# Nanobody mutations at an interface with AsbD

The target was the petrobactin biosynthesis protein AsbD from Bacillales.

Target sequence: MSRAEIMNIIYNILKNQIELSTITSFHEDARLNEDLYMDSVMILELILYLELNLGIDVPDEALIPTDFSTIGKLADFIERQQKQPLAEGLND

Starting nanobody, numbered sequentially along the chain: ELQLVESGGGLVQAGGSLTVSCAASGRTISNNAMGWSRQAPGKERELVAGINDDGFALYADSVKGRFTISRDNAKNTLYLQMNSLKPEDTAMYYCAATREGVVNFWPLSAYDYWGQGTQVTVSG

Here is the predicted structure of the unmutated complex.
Amino acid sequence: MSRAEIMNIIYNILKNQIELSTITSFHEDARLNEDLYMDSVMILELILYLELNLGIDVPDEALIPTDFSTIGKLADFIERQQKQPLAEGLND
Amino acid sequence: ELQLVESGGGLVQAGGSLTVSCAASGRTISNNAMGWSRQAPGKERELVAGINDDGFALYADSVKGRFTISRDNAKNTLYLQMNSLKPEDTAMYYCAATREGVVNFWPLSAYDYWGQGTQVTVSG
């Protein structure tokens, strides 16, 4: 899945599922809290919709605040989830 | 029915700039996502920029930071500003529109209405 496709999915969830009033401020560098005025509940809703739309499972320990500070970092996080099926530390 | 006509293509030197335009007729484009694609000889058509009815814009990585898509709904017109042009940007550029209500506007398959294209050639 390309980054542009991921960005479009995030946009669609925010516009149509969450009905974000700040949607016209959506861009890659937009900060979820400071620019889009999303609180922690809205961010969790976004993550839940992403899990449903993408068929992914985001465990609680993967919810690192810096990964969700901007739309671009959220897109980066989703790209990493699609690329990291390998369990870290199995070699020990 | 919605018709799309591109203009503004031409020959430009590497590093130069060019604006191509797409005039829409038959219907307003205010409720459609719009896009620009390109096709170089021997290559598949690729979407380079898209913009939805809210003004949210997406770009292919190959043109990000150099190209800007914009729309003027009052003039029923779509624009692509191309800066820092490279020889690999040489292609036929096509304007496209989705049907109304399409939310995923990045896949090329989302676009049902197409123009006939305008040639952009970057030399040097």

All structures and effects described here were predicted, and none rests on a binding measurement.

## Contacts across CDR2 and CDR3

The first design combined the binder mutations p.Leu58Met, p.Val103Ile and p.Asp112Trp. Leu58, in CDR2, had rested against target Ala4, Met7 and Asn8. In CDR3, Val103 had touched target Asn12 and hydrogen-bonded through its backbone to Asn8, while Asp112 had no steady partner. The combination was predicted to destabilize the complex. No reliable binding geometry emerged, leaving the cause unclear, and the starting nanobody remained the incumbent, the best design so far.

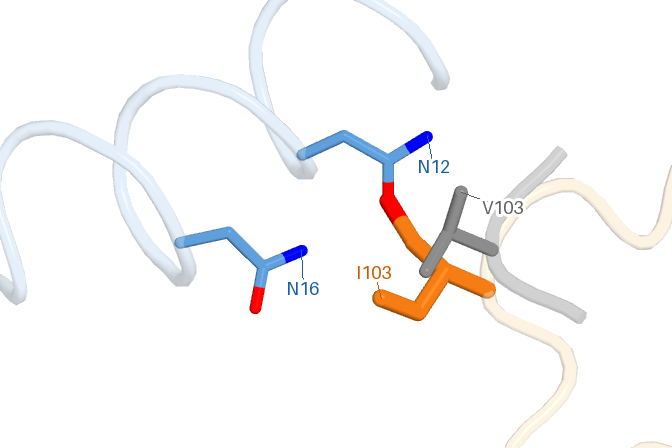
The p.Val103Ile mutation, with the old side chain in gray, the new one in orange, and target Asn12 and Asn16 in blue. Throughout, dashed lines are the polar contacts of just the one model drawn; the text counts only contacts that most of the models share.

Next came p.Asn52Ala, p.Val103Lys and p.Asn104His. Asn52, in CDR2, had hydrogen-bonded to target Tyr11, Val103 had engaged target Asn8 and Asn12, and Asn104 had only grazed Asn8. These mutations were predicted to stabilize the complex greatly, and all three were carried forward. Lys103 made backbone hydrogen bonds to target Asn8 and Asn12 and reached Asn16, while His104 lay against target Ile9 and hydrogen-bonded to Asn12. Binder Trp106 gained a hydrogen bond to target Ser2, although Ala52 made no lasting contact and binder Asp53 lost its salt bridge to target Lys15. Broader CDR3 contact with the target helix may have outweighed the losses, but no single mutation could be credited.

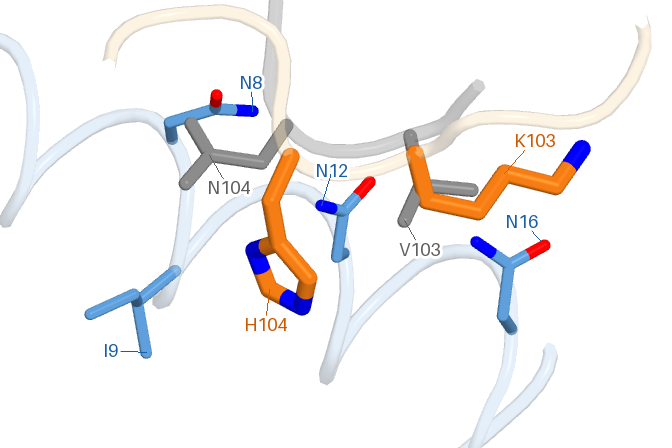
The p.Val103Lys and p.Asn104His mutations beside target Asn8, Ile9, Asn12 and Asn16.

Another design altered CDR3 with p.Lys103Leu, p.Phe105Ser and p.Pro107His. Lys103 had spanned target Asn8, Asn12 and Asn16, Phe105 had covered Asn8 and bonded to it through the backbone, and Pro107 had brushed target Glu5. A large destabilization was predicted. The binder could not be placed with confidence, perhaps partly because serine cannot cover the surface that an aromatic ring does.

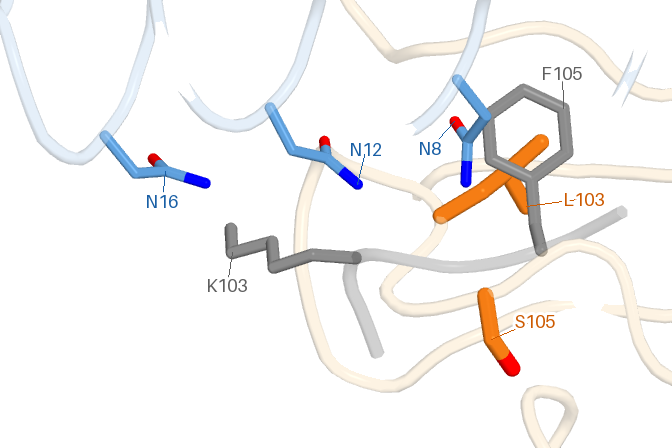
Target Asn8, Asn12 and Asn16 with p.Lys103Leu and p.Phe105Ser.

The mutations p.Lys103Glu, p.His104Asp and p.Asp112His replaced that same lysine, the histidine on target Ile9 and Asn12, and an aspartate without a steady contact. They were predicted to destabilize the complex. Glu103 kept its contacts with target Asn12 and Asn16, and Asp104 hydrogen-bonded to Asn8, but binder residues 103, 105 and 106 lost their backbone bonds to Asn8. Adjacent negative charges may have shifted the loop.

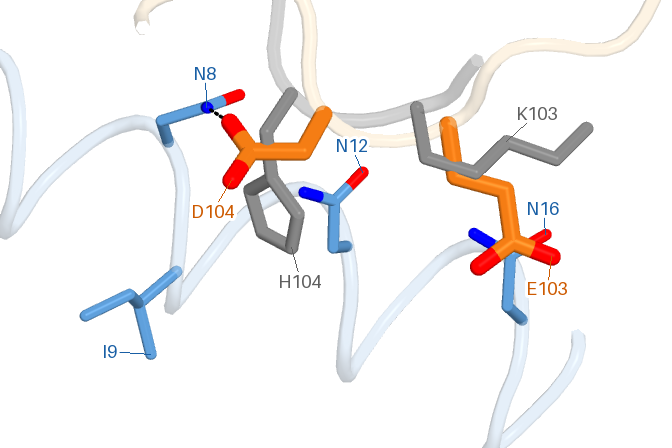
The p.Lys103Glu and p.His104Asp mutations near target Asn8, Ile9, Asn12 and Asn16.

Aromatic residues were exchanged in p.Phe56Ser, p.Phe105Leu and p.Trp106Pro. Phe56 had leaned on target Tyr11 and Phe26, and Phe105 on target Asn8. Trp106 had covered target Ala4 and Glu5, with a hydrogen bond to Ser2 and a backbone bond to Asn8. The predicted complex was far less stable than the incumbent's. No dependable arrangement was found, plausibly because broad packing surfaces disappeared and proline constrained the backbone.

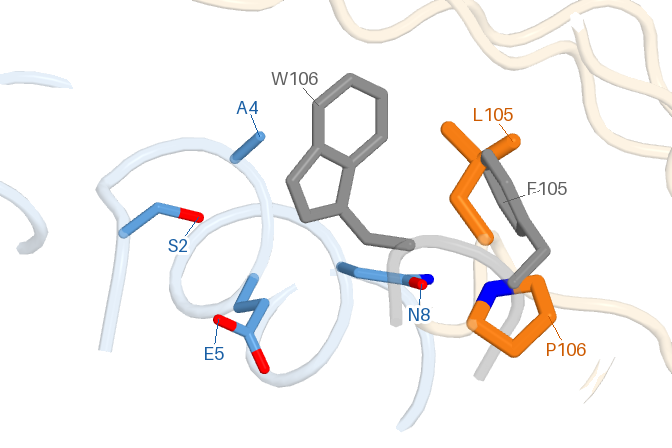
The p.Trp106Pro and p.Phe105Leu mutations laid onto the earlier design's pose, with target Ser2, Ala4, Glu5 and Asn8.

The following design joined p.Asp54Glu, p.Phe105Asn and p.Pro107Asn. Asp54, in CDR2, had hydrogen-bonded to target Tyr11 and formed a salt bridge with Lys15, while Phe105 had engaged target Asn8 and Pro107 had skimmed Glu5. Together the mutations were predicted to destabilize the complex severely. The binding geometry was unresolved; either the longer acid or the missing ring might have contributed.

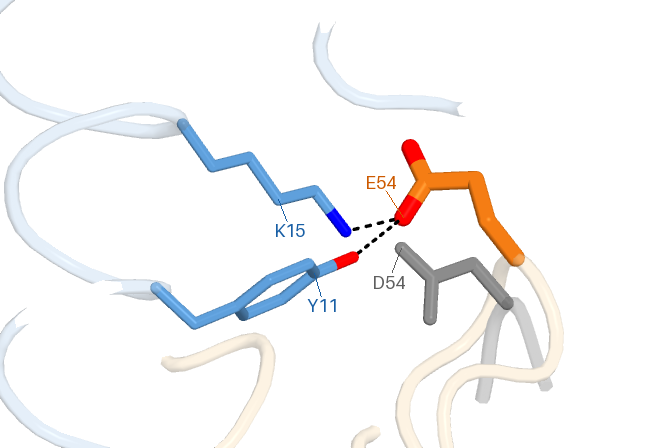
The p.Asp54Glu mutation beside target Tyr11 and Lys15.

On its own, p.Lys103Ile replaced the residue that had bonded to target Asn8 and Asn12 and reached Asn16. This was predicted to destabilize the complex. Ile103 merely rested against Asn12, without either backbone bond. A nonpolar side chain that branches close to the backbone probably suited this row of amides poorly.

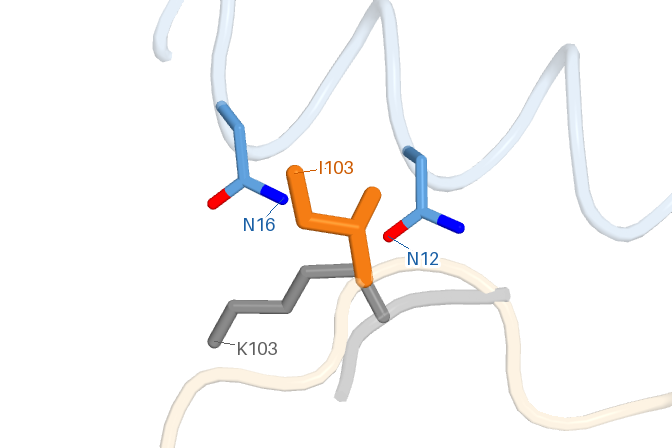
Target Asn12 and Asn16 next to p.Lys103Ile.

In CDR2, p.Asp53Asn, p.Phe56Pro and p.Tyr59Met were introduced together. Asp53 had lacked a steady partner in the incumbent, Phe56 had contacted target Tyr11 and Phe26, and Tyr59 had scarcely reached target Ala4. Strong destabilization was predicted, and no trustworthy placement resulted. Exchanging the Phe56 ring for proline was a plausible cause, although this was not tested alone.

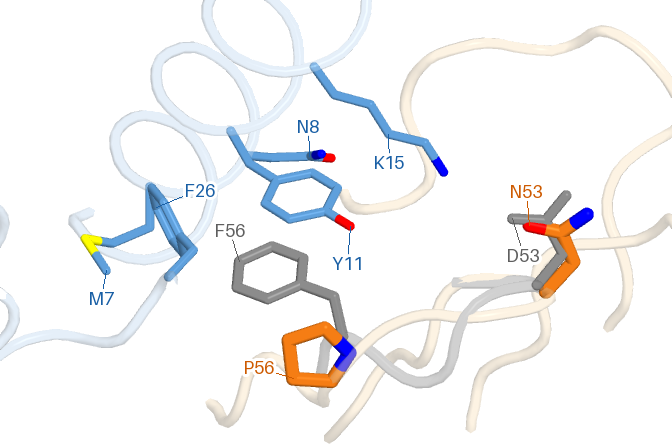
The p.Phe56Pro and p.Asp53Asn mutations overlaid on the earlier design's pose, with target Met7, Asn8, Tyr11, Lys15 and Phe26.

## CDR3 along the target helix

The mutation p.Trp106Met removed the indole from the residue that had covered target Ala4 and Glu5 and bonded to Ser2 and Asn8. It was predicted to destabilize the complex greatly. The binder's position became uncertain, suggesting that a flexible hydrophobic chain could not replace a broad, rigid ring.

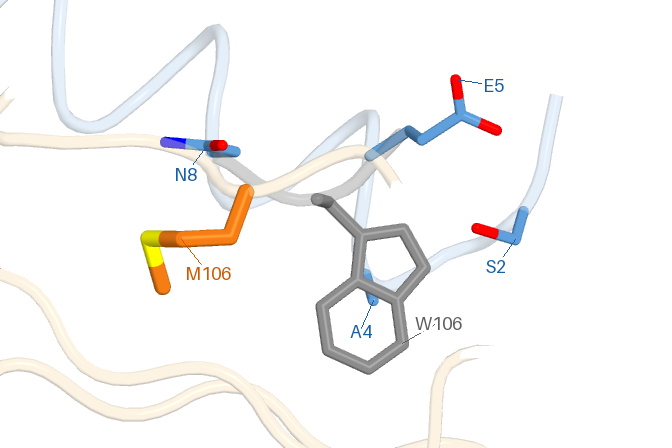
The p.Trp106Met mutation superimposed on the earlier design's pose, with target Ser2, Ala4, Glu5 and Asn8.

At the neighbouring position, p.Phe105Glu put an acid where a ring had lain over target Asn8. The prediction was a sharply destabilized complex. No contacts could be assigned reliably, but lost packing and the cost of burying a charge were likely explanations.

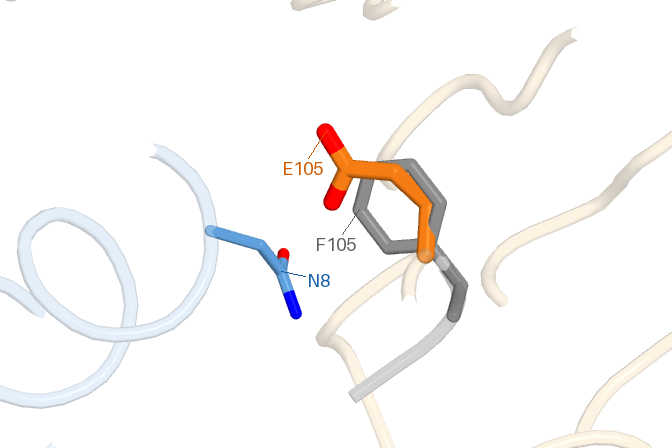
The p.Phe105Glu mutation and target Asn8.

With p.Lys103Asn, a short neutral amide replaced the lysine that had run along target Asn8, Asn12 and Asn16. The mutation was predicted to stabilize the complex, and this design became the incumbent. Asn103 kept the backbone bond to Asn8, nestled against target Tyr11 and Lys15, and hydrogen-bonded to Lys15 and Asn16. An amide can both donate and accept hydrogen bonds, which probably suited these partners. Elsewhere, binder Ala52, Asp53 and Phe56 gained contacts with target Tyr11, Lys15 and Met7, respectively, while His104 left target Ile9 and Trp106 lost its bond to Ser2.

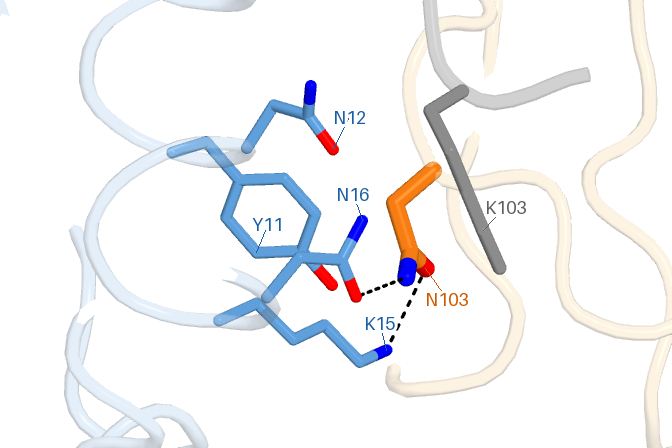
The p.Lys103Asn mutation among target Tyr11, Asn12, Lys15 and Asn16.

## The surface around target Tyr11 and Lys15

The mutation p.Asp54Ala removed the binder carboxylate that had hydrogen-bonded to target Tyr11 and paired with Lys15. Relative to the new incumbent, it was predicted to destabilize the complex. Ala54 made only glancing contact with target Tyr11 and Thr24, so the lost polar interactions probably accounted for the decline.

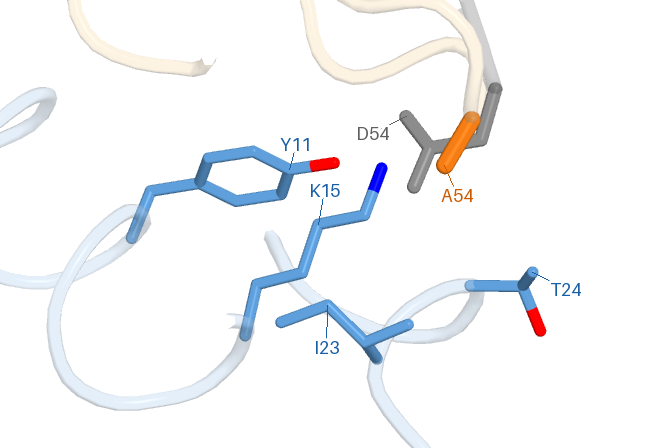
The p.Asp54Ala mutation near target Tyr11, Lys15, Ile23 and Thr24.

The same link to target Tyr11 and Lys15 was altered by p.Asp54Pro. Here the predicted destabilization was large. Pro54 only grazed target Thr24, and its restricted backbone may have added loop strain to the loss of the acid.

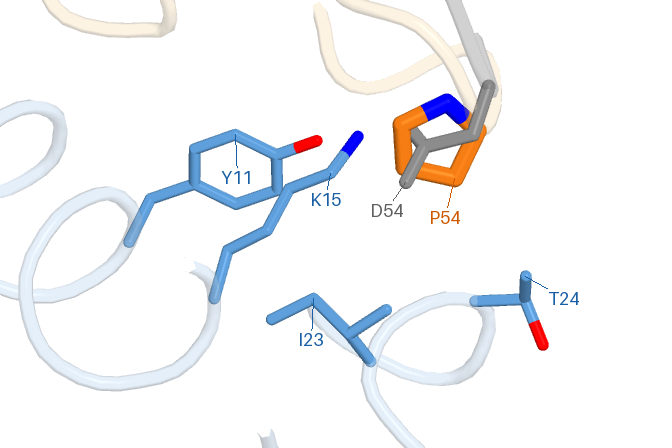
Target Tyr11, Lys15, Ile23 and Thr24 around p.Asp54Pro.

A further design combined p.Asp54Glu, p.Asn103Tyr and p.Phe105His. All three original residues had touched target Tyr11; Asp54 and Asn103 had also bonded to Lys15, and Asn103 and Phe105 to Asn8. The set was predicted to destabilize the complex strongly. Glu54 touched Lys15 without a salt bridge, Tyr103 contacted target Asn12 and Asn16, and His105 still engaged Asn8 and Tyr11. Disrupted polar bonding around Lys15 was a likely cause, though the individual effects could not be separated.

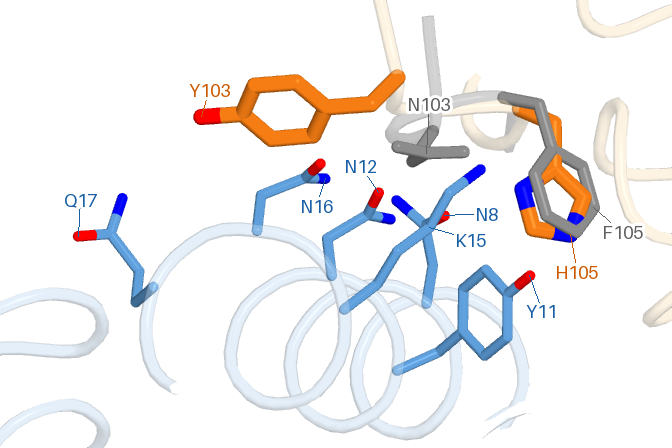
The p.Asn103Tyr and p.Phe105His mutations with target Asn8, Tyr11, Asn12, Lys15, Asn16 and Gln17.

In p.Asn103Leu, a nonpolar side chain of similar shape replaced the amide bonded to target Lys15 and Asn16. A greatly destabilized complex was predicted. Leu103 made backbone bonds to target Asn8 and Asn12 but only touched Asn16, and binder Ala52 and Phe105 parted from target Tyr11, as did Phe56 from Met7. The amide's polarity therefore seemed to matter more than its shape.

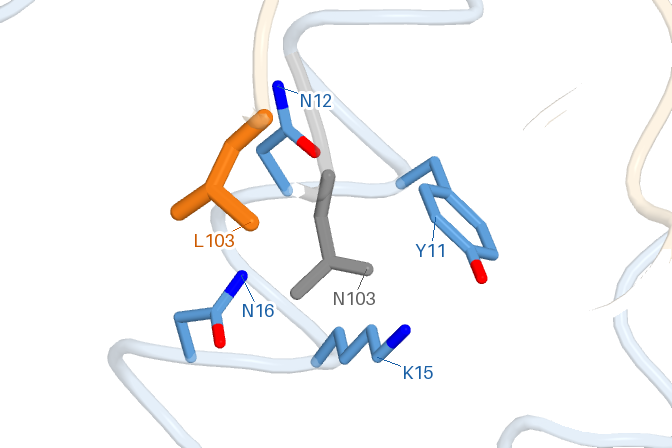
The p.Asn103Leu mutation facing target Tyr11, Asn12, Lys15 and Asn16.

The same asparagine, with its bonds to target Asn8, Lys15 and Asn16, was then changed by p.Asn103Pro. This was predicted to destabilize the complex. Pro103 only skimmed target Asn8, Asn12 and Asn16, while binder His104 settled against target Ile9 and Asn12. Lost hydrogen bonds were the probable cost, but the contacts did not clearly explain why proline fared less badly than leucine.

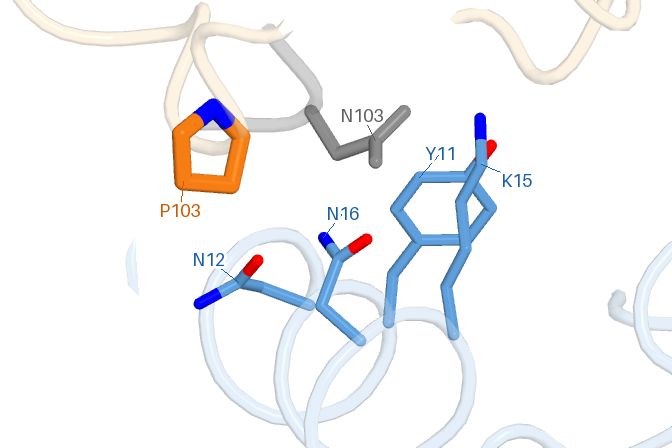
Target Tyr11, Asn12, Lys15 and Asn16 alongside p.Asn103Pro.

## The surface around target Asn8

The mutation p.Leu58Tyr enlarged the CDR2 side chain that had fitted against target Ala4, Met7 and Asn8. It was predicted to destabilize the complex severely. No convincing bound arrangement remained, possibly because the site had too little room for a phenol ring.

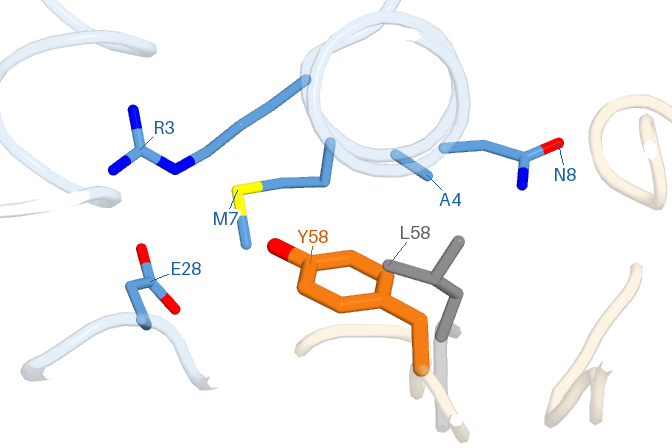
The p.Leu58Tyr mutation with target Arg3, Ala4, Met7, Asn8 and Glu28.

In CDR3, p.Pro107Gly replaced a proline that had lightly touched target Asn8 in the incumbent. The change was predicted to stabilize the complex and was retained. Gly107 had no persistent target partner, so direct contacts did not explain the gain. Added backbone freedom may have helped binder Phe105 and Trp106 settle against the helix.

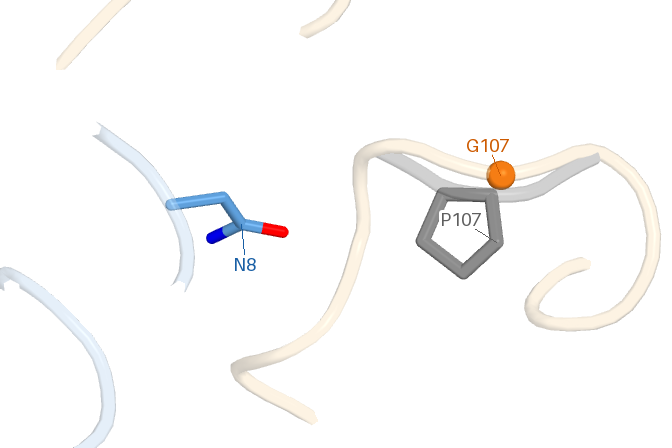
The p.Pro107Gly mutation near target Asn8.

## The interface as a whole

The best design overall carried p.Asn52Ala, p.Val103Asn, p.Asn104His and p.Pro107Gly relative to the starting nanobody. Its interface was modelled with confidence, and its complex was predicted to be far more stable than the starting one.

Its sequence was: ELQLVESGGGLVQAGGSLTVSCAASGRTISNNAMGWSRQAPGKERELVAGIADDGFALYADSVKGRFTISRDNAKNTLYLQMNSLKPEDTAMYYCAATREGVNHFWGLSAYDYWGQGTQVTVSG

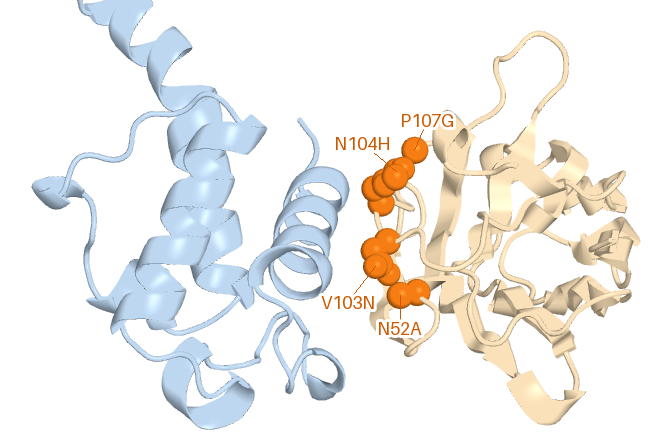
The whole final complex, with the target in pale blue, the binder in pale orange and the side chains that differ from the start as orange spheres.

The predictions favored a binder that met target Asn8, Tyr11, Lys15 and Asn16 with short polar side chains and backbone hydrogen bonds, flanked by hydrophobic packing. Asparagine was preferred at binder position 103, where it bonded to both Lys15 and Asn16. Aspartate was preferred at 54, linking Tyr11 and Lys15, with binder Asp53 also pairing with that lysine.

For packing, the predictions favored binder Trp106 over target Ala4, Glu5 and Asn8, and Phe105 over Asn8 and Tyr11, both with backbone bonds to Asn8. They also favored a compact aliphatic Leu58 against target Ala4, Met7 and Asn8, and a flexible glycine at 107. Binder Phe56 covered target Met7, Tyr11 and Phe26, although it, like Ala52 and His104, was never tested alone.

The changes to avoid, on these predictions, were leucine, isoleucine or proline at 103, loss of the acid at 54, tyrosine's bulk at 58, and removal of the large aromatic side chains at 105 and 106.